User: The target is an ASCH domain-containing protein from Oscillospiraceae.

Target sequence: MKSVLTSIRPKWCGLIASGKKTIEARKTYPKLPTPFKCYIYCTKDPKLSFWRSKTYAYADDRSHNMYDIRGNGKVIGEFVCDKVDTLFNDSGNLENYMHDILPEILKNTAMCLHEFGAYVGNRGKGKNIYGWHISDVKIYDKPRELRDFGKMRAPQSYMYVEDE

Starting minibinder sequence: MKRKREIKKVVRLPSDRYFKDKLRLAAVVGRIGEEIYRRGGDDDEFKVYIEVEAGPGVSDEIKNFLISLMEELREEYPQLKSYSIVFRR

Folding the sequences together gives this model.
Amino acid sequence: MKSVLTSIRPKWCGLIASGKKTIEARKTYPKLPTPFKCYIYCTKDPKLSFWRSKTYAYADDRSHNMYDIRGNGKVIGEFVCDKVDTLFNDSGNLENYMHDILPEILKNTAMCLHEFGAYVGNRGKGKNIYGWHISDVKIYDKPRELRDFGKMRAPQSYMYVEDE
Amino acid sequence: MKRKREIKKVVRLPSDRYFKDKLRLAAVVGRIGEEIYRRGGDDDEFKVYIEVEAGPGVSDEIKNFLISLMEELREEYPQLKSYSIVFRR
Repeated sequence: MKSVLTSIRPKWCGLIASGKKTIEARKTYPKLPTPFKCYIYCTKDPKLSFWRSKTYAYADDRSHNMYDIRGNGKVIGEFVCDKVDTLFNDSGNLENYMHDILPEILKNTAMCLHEFGAYVGNRGKGKNIYGWHISDVKIYDKPRELRDFGKMRAPQSYMYVEDE
Repeated sequence: MKRKREIKKVVRLPSDRYFKDKLRLAAVVGRIGEEIYRRGGDDDEFKVYIEVEAGPGVSDEIKNFLISLMEELREEYPQLKSYSIVFRR
């Protein structure tokens, strides 16, 4: 049975850990039935780090406590993707989308409008943005190395790995 | 000592696609934010210049929408010191 190892920036890792981000926006999705497990590789970032404290996790430019463990460049946890749906498709009435649909998407992805806009970019008709719905979040006490998953390099977006 | 930096963007809005104009403006603003985030340090100050090209012109709703996005961005990034927006036909 295969799982997914996905790259996520520290900001979003922190929002997943806090429960504020319940949908991950992606331009594609794996060929796996839902539910499927997603391991979280926290990317390197110019400003933010993911920090694991004793009882919580967060993203900040500095640790809050002396012994907080930095997760950038490592696998910091996992979640279950229990649903994949379409967040954006450039078809139909965009005014209804902006008023009726988008506010809930921004809430659940924890994105502000300009962040979502940058992610959508100039996508044309027939090119979707998908939502990977996040459940059962588990943040490890200590980050794990990519080699523990048989990988030498982090994925650009995601890759298949063997389930543990 | 503060380092002065500039970001310049030109965005074209086709008038016959009014409903897509908002998403296109959001995308431009978001790309400005990513650039400030990726390249800016605490000692950098950014001035942002946006030129909006629209043949039949731009409604007040679209102008105000872009302004609200830029104010959101300014609140998020202290390094964004000022911006200017020019609308031209």

Every structure and every effect on binding discussed here comes from computation, not experiment.

The binder's Ile36, in its first helix, only grazes the target's Lys47. Assume I36G were introduced. Is binding predicted to drop?

Reply: Yes, sharply, and no reliable bound arrangement emerges. So faint a contact hardly explains that. The hydrophobic isoleucine may support the binder's own fold.

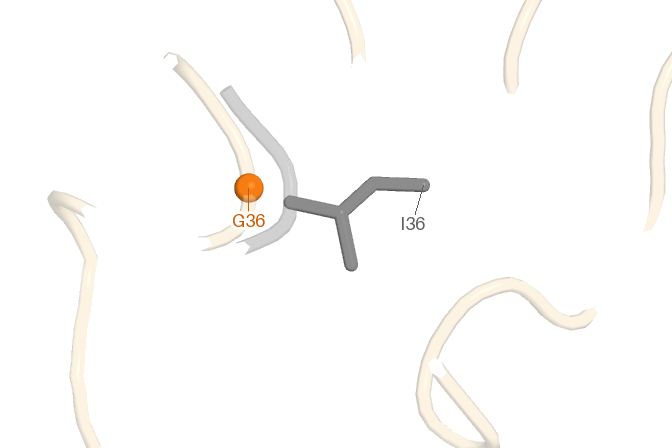
The I36G site, with no target residue near enough to draw; close-ups show old side chains in gray, new ones in orange and target residues in blue. Here and below, any dashes link polar atoms that lie close in one sampled model; the text counts only contacts that most of the models share.

User: With I36D at that same position, is the binder predicted to become less sticky?

Reply: Yes, much less. Asp36 makes no lasting target contact, and the binder's Tyr37 loses its hold on the target's Asp45 and Pro46. New salt bridges elsewhere do not compensate. Both replacements suggest that position 36 needs hydrophobic bulk, perhaps to keep Tyr37 in place.

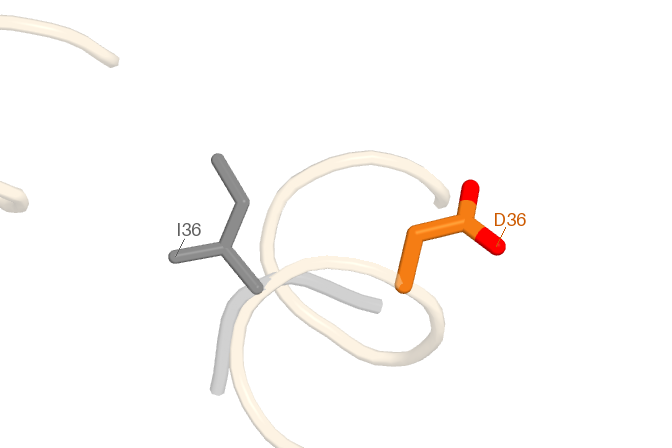
The I36D site, with the old binder laid onto the new pose and no target residue near enough to draw.

User: Glu34, also in the binder's first helix, brushes the target's Arg9. Does E34T help or hurt?

Reply: It is predicted to hurt. Thr34 has no stable partner on the target, and the binder's Ala26 loses the target's Leu113. Threonine branches close to the backbone and may suit this helix poorly.

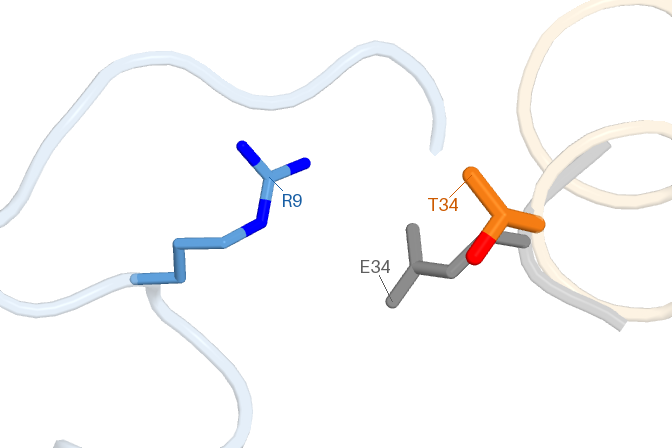
E34T beside the target's Arg9.

User: In that helix, Ala26 rests against the target's Leu113, and Ala27 against its Gly117. Assume A26V and A27N were introduced together. Is binding predicted to drop?

Reply: Yes, steeply, with no dependable complex. The alanines probably let the binder's helix lie close to the target's, where larger side chains would crowd it. Neither substitution can be blamed individually.

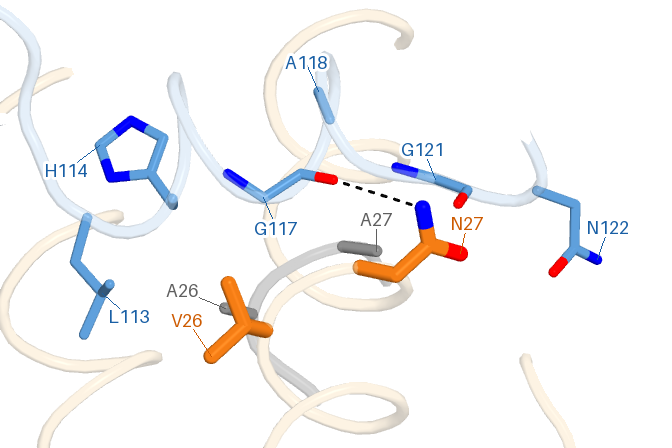
A26V and A27N with the target's Leu113, His114, Gly117, Ala118, Gly121 and Asn122.

User: Phe19, early in the binder's first helix, lies against the target's Leu94 and Glu95. With F19Y, is the binder predicted to become less sticky?

Reply: No, stickier, so this variant becomes the running best. Tyr19 touches only Leu94 in this model, so the contacts do not explain the gain. Keeping the ring while adding a hydroxyl may suit a partly exposed site.

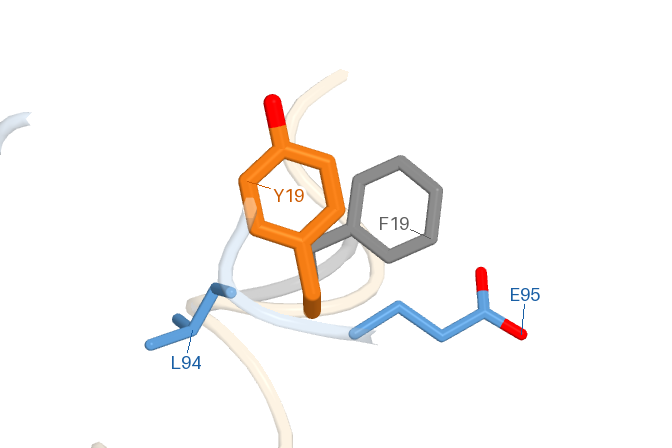
F19Y beside the target's Leu94 and Glu95.

User: The binder's Tyr37 sits against the target's loop at Asp45, Pro46 and Lys47, with a hydrogen bond to Asp45 and a backbone one to Lys47. Does Y37K help or hurt?

Reply: It is predicted to hurt badly, leaving no trustworthy docking. Lysine could in principle pair with Asp45, but the loop probably needs tyrosine's broad ring and well-placed hydroxyl.

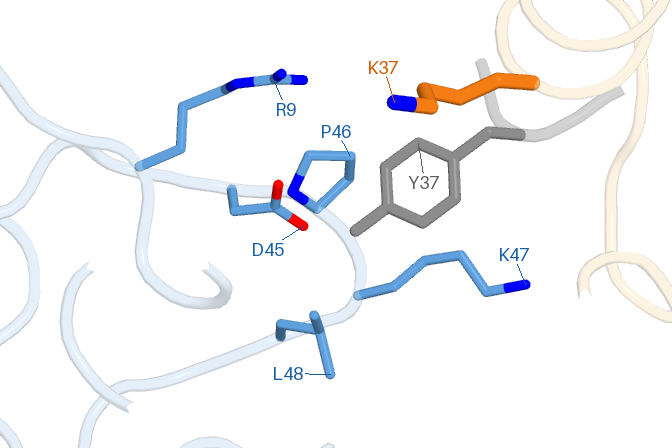
Y37K with the target's Arg9, Asp45, Pro46, Lys47 and Leu48.

User: Assume Y19F and Y37M were introduced together, changing the binder's contacts with the target's Leu94 and with that same loop. Is binding predicted to drop?

Reply: Yes, greatly, and again the complex cannot be placed with confidence. The starting design docked with Phe19, so suspicion falls on Met37, which lacks both ring and hydroxyl. This variant does not separate the two effects, though.

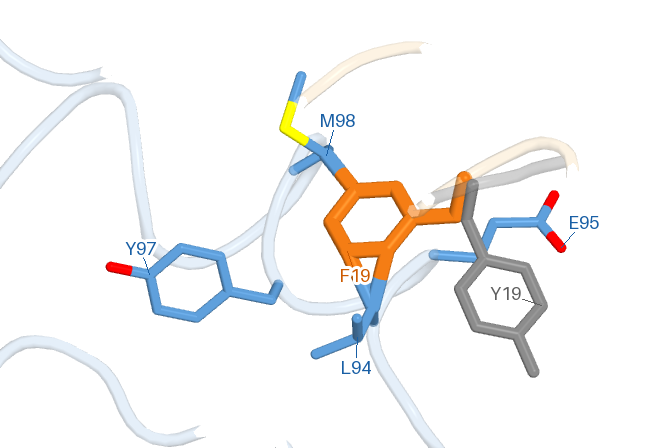
Y19F with the target's Leu94, Glu95, Tyr97 and Met98.

User: Leu69, in the binder's second helix, meets the target's Leu113. With L69A, is the binder predicted to become less sticky?

Reply: Yes, far less. Ala69 no longer holds any target contact, and the binder's Lys22 and Leu23 lose the target's Met98. Removing bulk here probably loosens the wider hydrophobic interface.

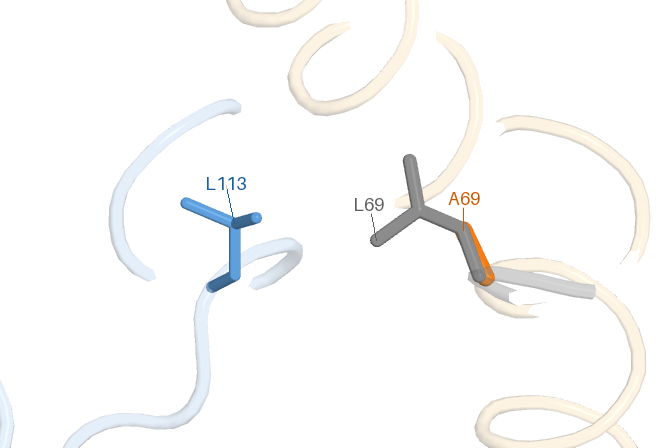
L69A beside the target's Leu113.

User: Does L69H, replacing that same leucine, help or hurt?

Reply: It is predicted to hurt, though less than alanine. His69 still reaches the target's Leu113, and the binder's Glu34 gains a salt bridge to the target's Arg9, but backbone hydrogen bonds from the binder's Tyr37 and Gly40 to the target's Lys47 disappear. Histidine seems to supply some of the bulk while being too polar to match leucine.

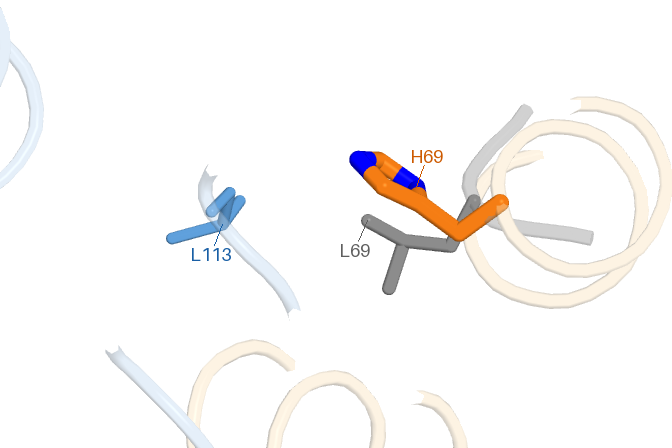
L69H beside the target's Leu113.

User: Arg31, in the binder's first helix, just skims the target's Ala118. Assume R31G were introduced. Is binding predicted to drop?

Reply: Yes, by a lot. Gly31 still skims Ala118, and the binder's Glu34 and Glu72 even gain contacts, so the interface offers no clear explanation. Glycine may destabilize the helix that carries most of the binding residues.

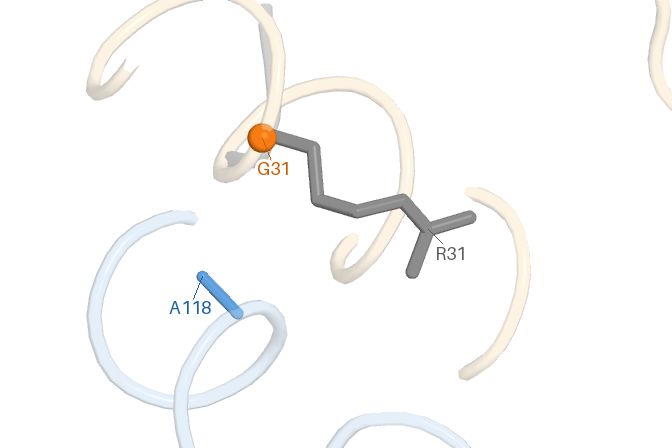
R31G beside the target's Ala118.

User: Lys63, in the binder's second helix, has no lasting contact with the target. With K63V, is the binder predicted to become less sticky?

Reply: No, stickier, and this variant, which keeps Tyr19, is the new running best. Val63 does not engage the target either, but the binder's Arg17 now forms a salt bridge with the target's Asp90. The benefit is presumably indirect, perhaps a shift in how the binder settles.

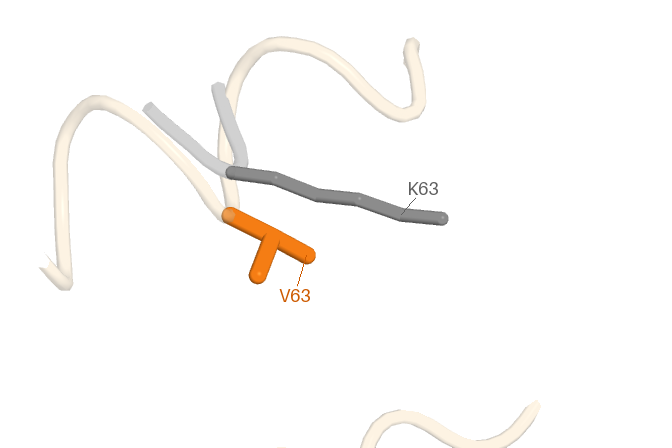
The K63V site, with no target residue near enough to draw.

User: Val29, in the binder's first helix, presses against the target's His114. Does V29Q help or hurt?

Reply: It is predicted to hurt severely, and no convincing bound pose remains. A compact nonpolar side chain probably fits against the histidine ring where the longer, polar glutamine cannot.

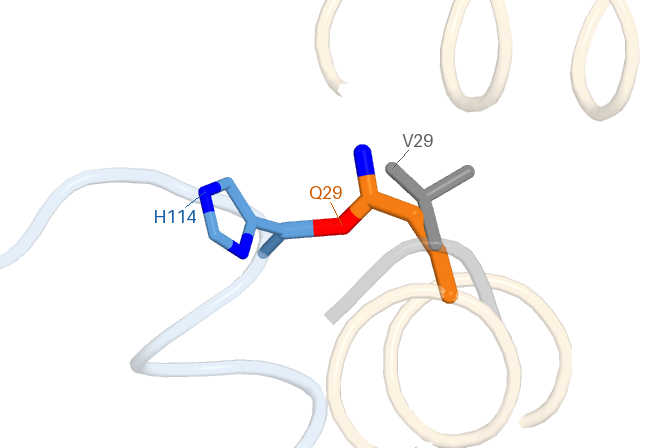
V29Q beside the target's His114.

User: Neither Asp21 nor Gly33, both in that helix, keeps a contact with the target. Assume D21N and G33A were introduced together. Is binding predicted to drop?

Reply: No, it is predicted to rise, and both join the running best. Asn21 stays clear of the target, while Ala33 lightly touches its His114. Alanine may steady the helix, and asparagine removes a negative charge on the stretch facing the target's Asp90 and Glu95. Either could be responsible.

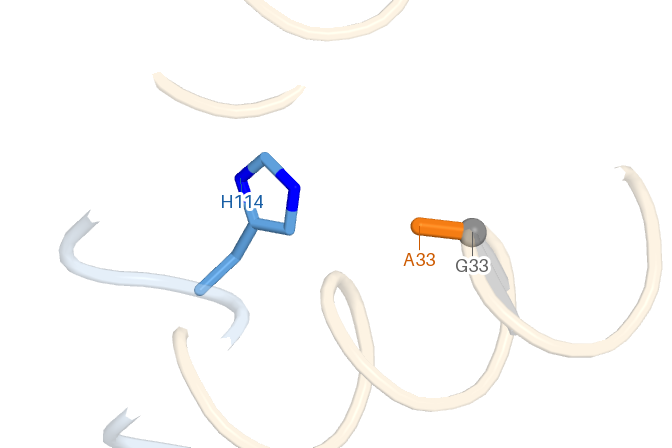
G33A beside the target's His114.

User: Arg17, in a binder loop, forms that salt bridge with the target's Asp90. With R17P, is the binder predicted to become less sticky?

Reply: Yes, less sticky. Pro17 loses the bridge, and the binder's Tyr19 loses a contact with the target's His99 that it has in the running best. The missing charge probably matters, and proline may also reshape the approach to the helix.

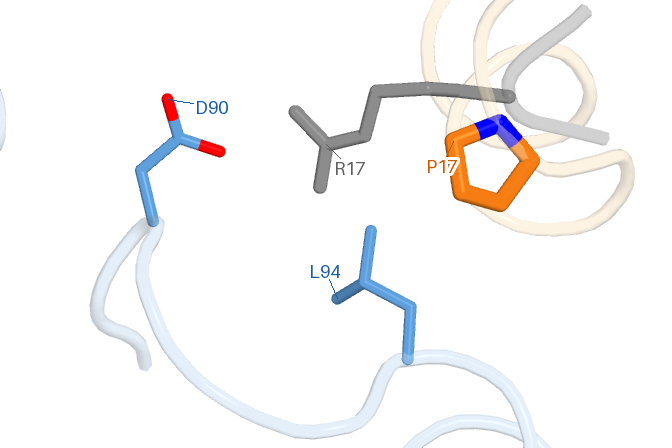
R17P with the target's Asp90 and Leu94.

User: The binder's Tyr19 now nestles against the target's Leu94, Glu95, Met98 and His99, hydrogen-bonding to Glu95. Tyr37 still covers the target's Asp45 to Lys47, hydrogen-bonding to Asp45. Does combining Y19M and Y37R help or hurt?

Reply: It is predicted to hurt heavily. Met19 loses His99 and the hydrogen bond. Arg37 forms a salt bridge with Asp45, but gives up the loop packing and sits near the target's likewise positive Arg9. The binder's Arg17 and Lys20 also lose contacts around the target's Asp90 and Arg123. The blame cannot be divided, but a salt bridge seems a poor trade for the tyrosines' fit.

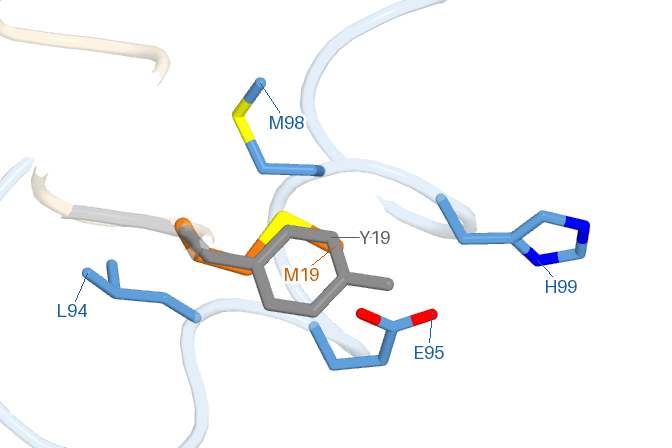
Y19M with the target's Leu94, Glu95, Met98 and His99.

User: In the running best, the binder's Glu34 forms a salt bridge with the target's Arg9. Assume E34K were introduced. Is binding predicted to drop?

Reply: No, it is predicted to stay about level, so the running best stands. Lys34 gives up the bridge and grazes the target's Ala118, while the binder's Lys20 loses its hydrogen bond to the backbone of the target's Arg123. The bridge appears dispensable. Given the earlier loss with threonine, a long, helix-friendly side chain may matter more here than charge.

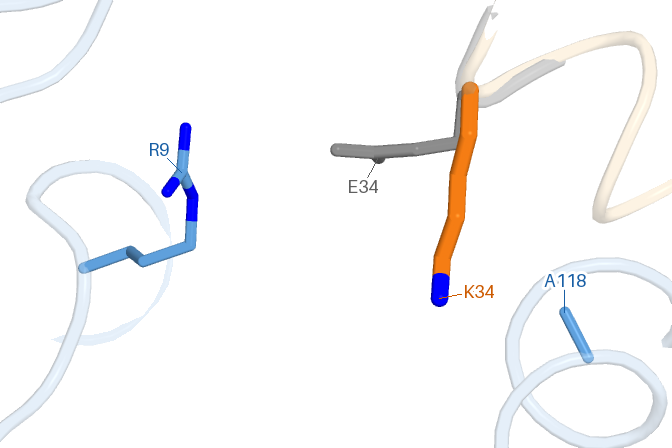
E34K with the target's Arg9 and Ala118.

User: Which design is best overall, and what does this target want from a binder?

Reply: The best carries F19Y, D21N, G33A and K63V. It is predicted to bind far better than the start, with a confidently modelled interface.

Final sequence: MKRKREIKKVVRLPSDRYYKNKLRLAAVVGRIAEEIYRRGGDDDEFKVYIEVEAGPGVSDEIVNFLISLMEELREEYPQLKSYSIVFRR

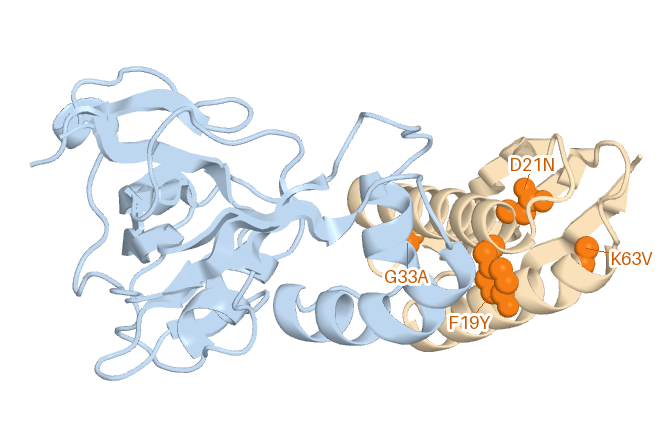
The final complex, with the target in pale blue, the binder in pale orange and side chains that differ from the start as orange spheres.

The predictions favor a binder whose first helix spans three target patches. At the target's Phe88, Leu94 and Met98, the binder's Tyr19 and Leu23 supply hydrophobic packing. Tyr19 also hydrogen-bonds to the target's Glu95, and the binder's positive Arg17 and Lys20 pair with the target's Asp90.

Along the target's Leu113, His114 and Gly117, the predictions favor small nonpolar binder residues: Ala26, Ala27 and Val29. The binder's second helix adds Phe65, Leu73 and a hydrogen bond from Glu76 to His114. At the target's loop from Asp45 to Lys47, they favor the binder's Tyr37, since every variant replacing it fares far worse.

They also favor keeping hydrophobic bulk at binder positions 36 and 69, although neither is a main contact in the final model. Position 34 tolerates either charge. The changes they disfavor are glycine at 31 or 36, threonine at 34, proline at 17, glutamine at 29, enlarging 26 and 27 together, and trading the ring at 37 for a positive charge.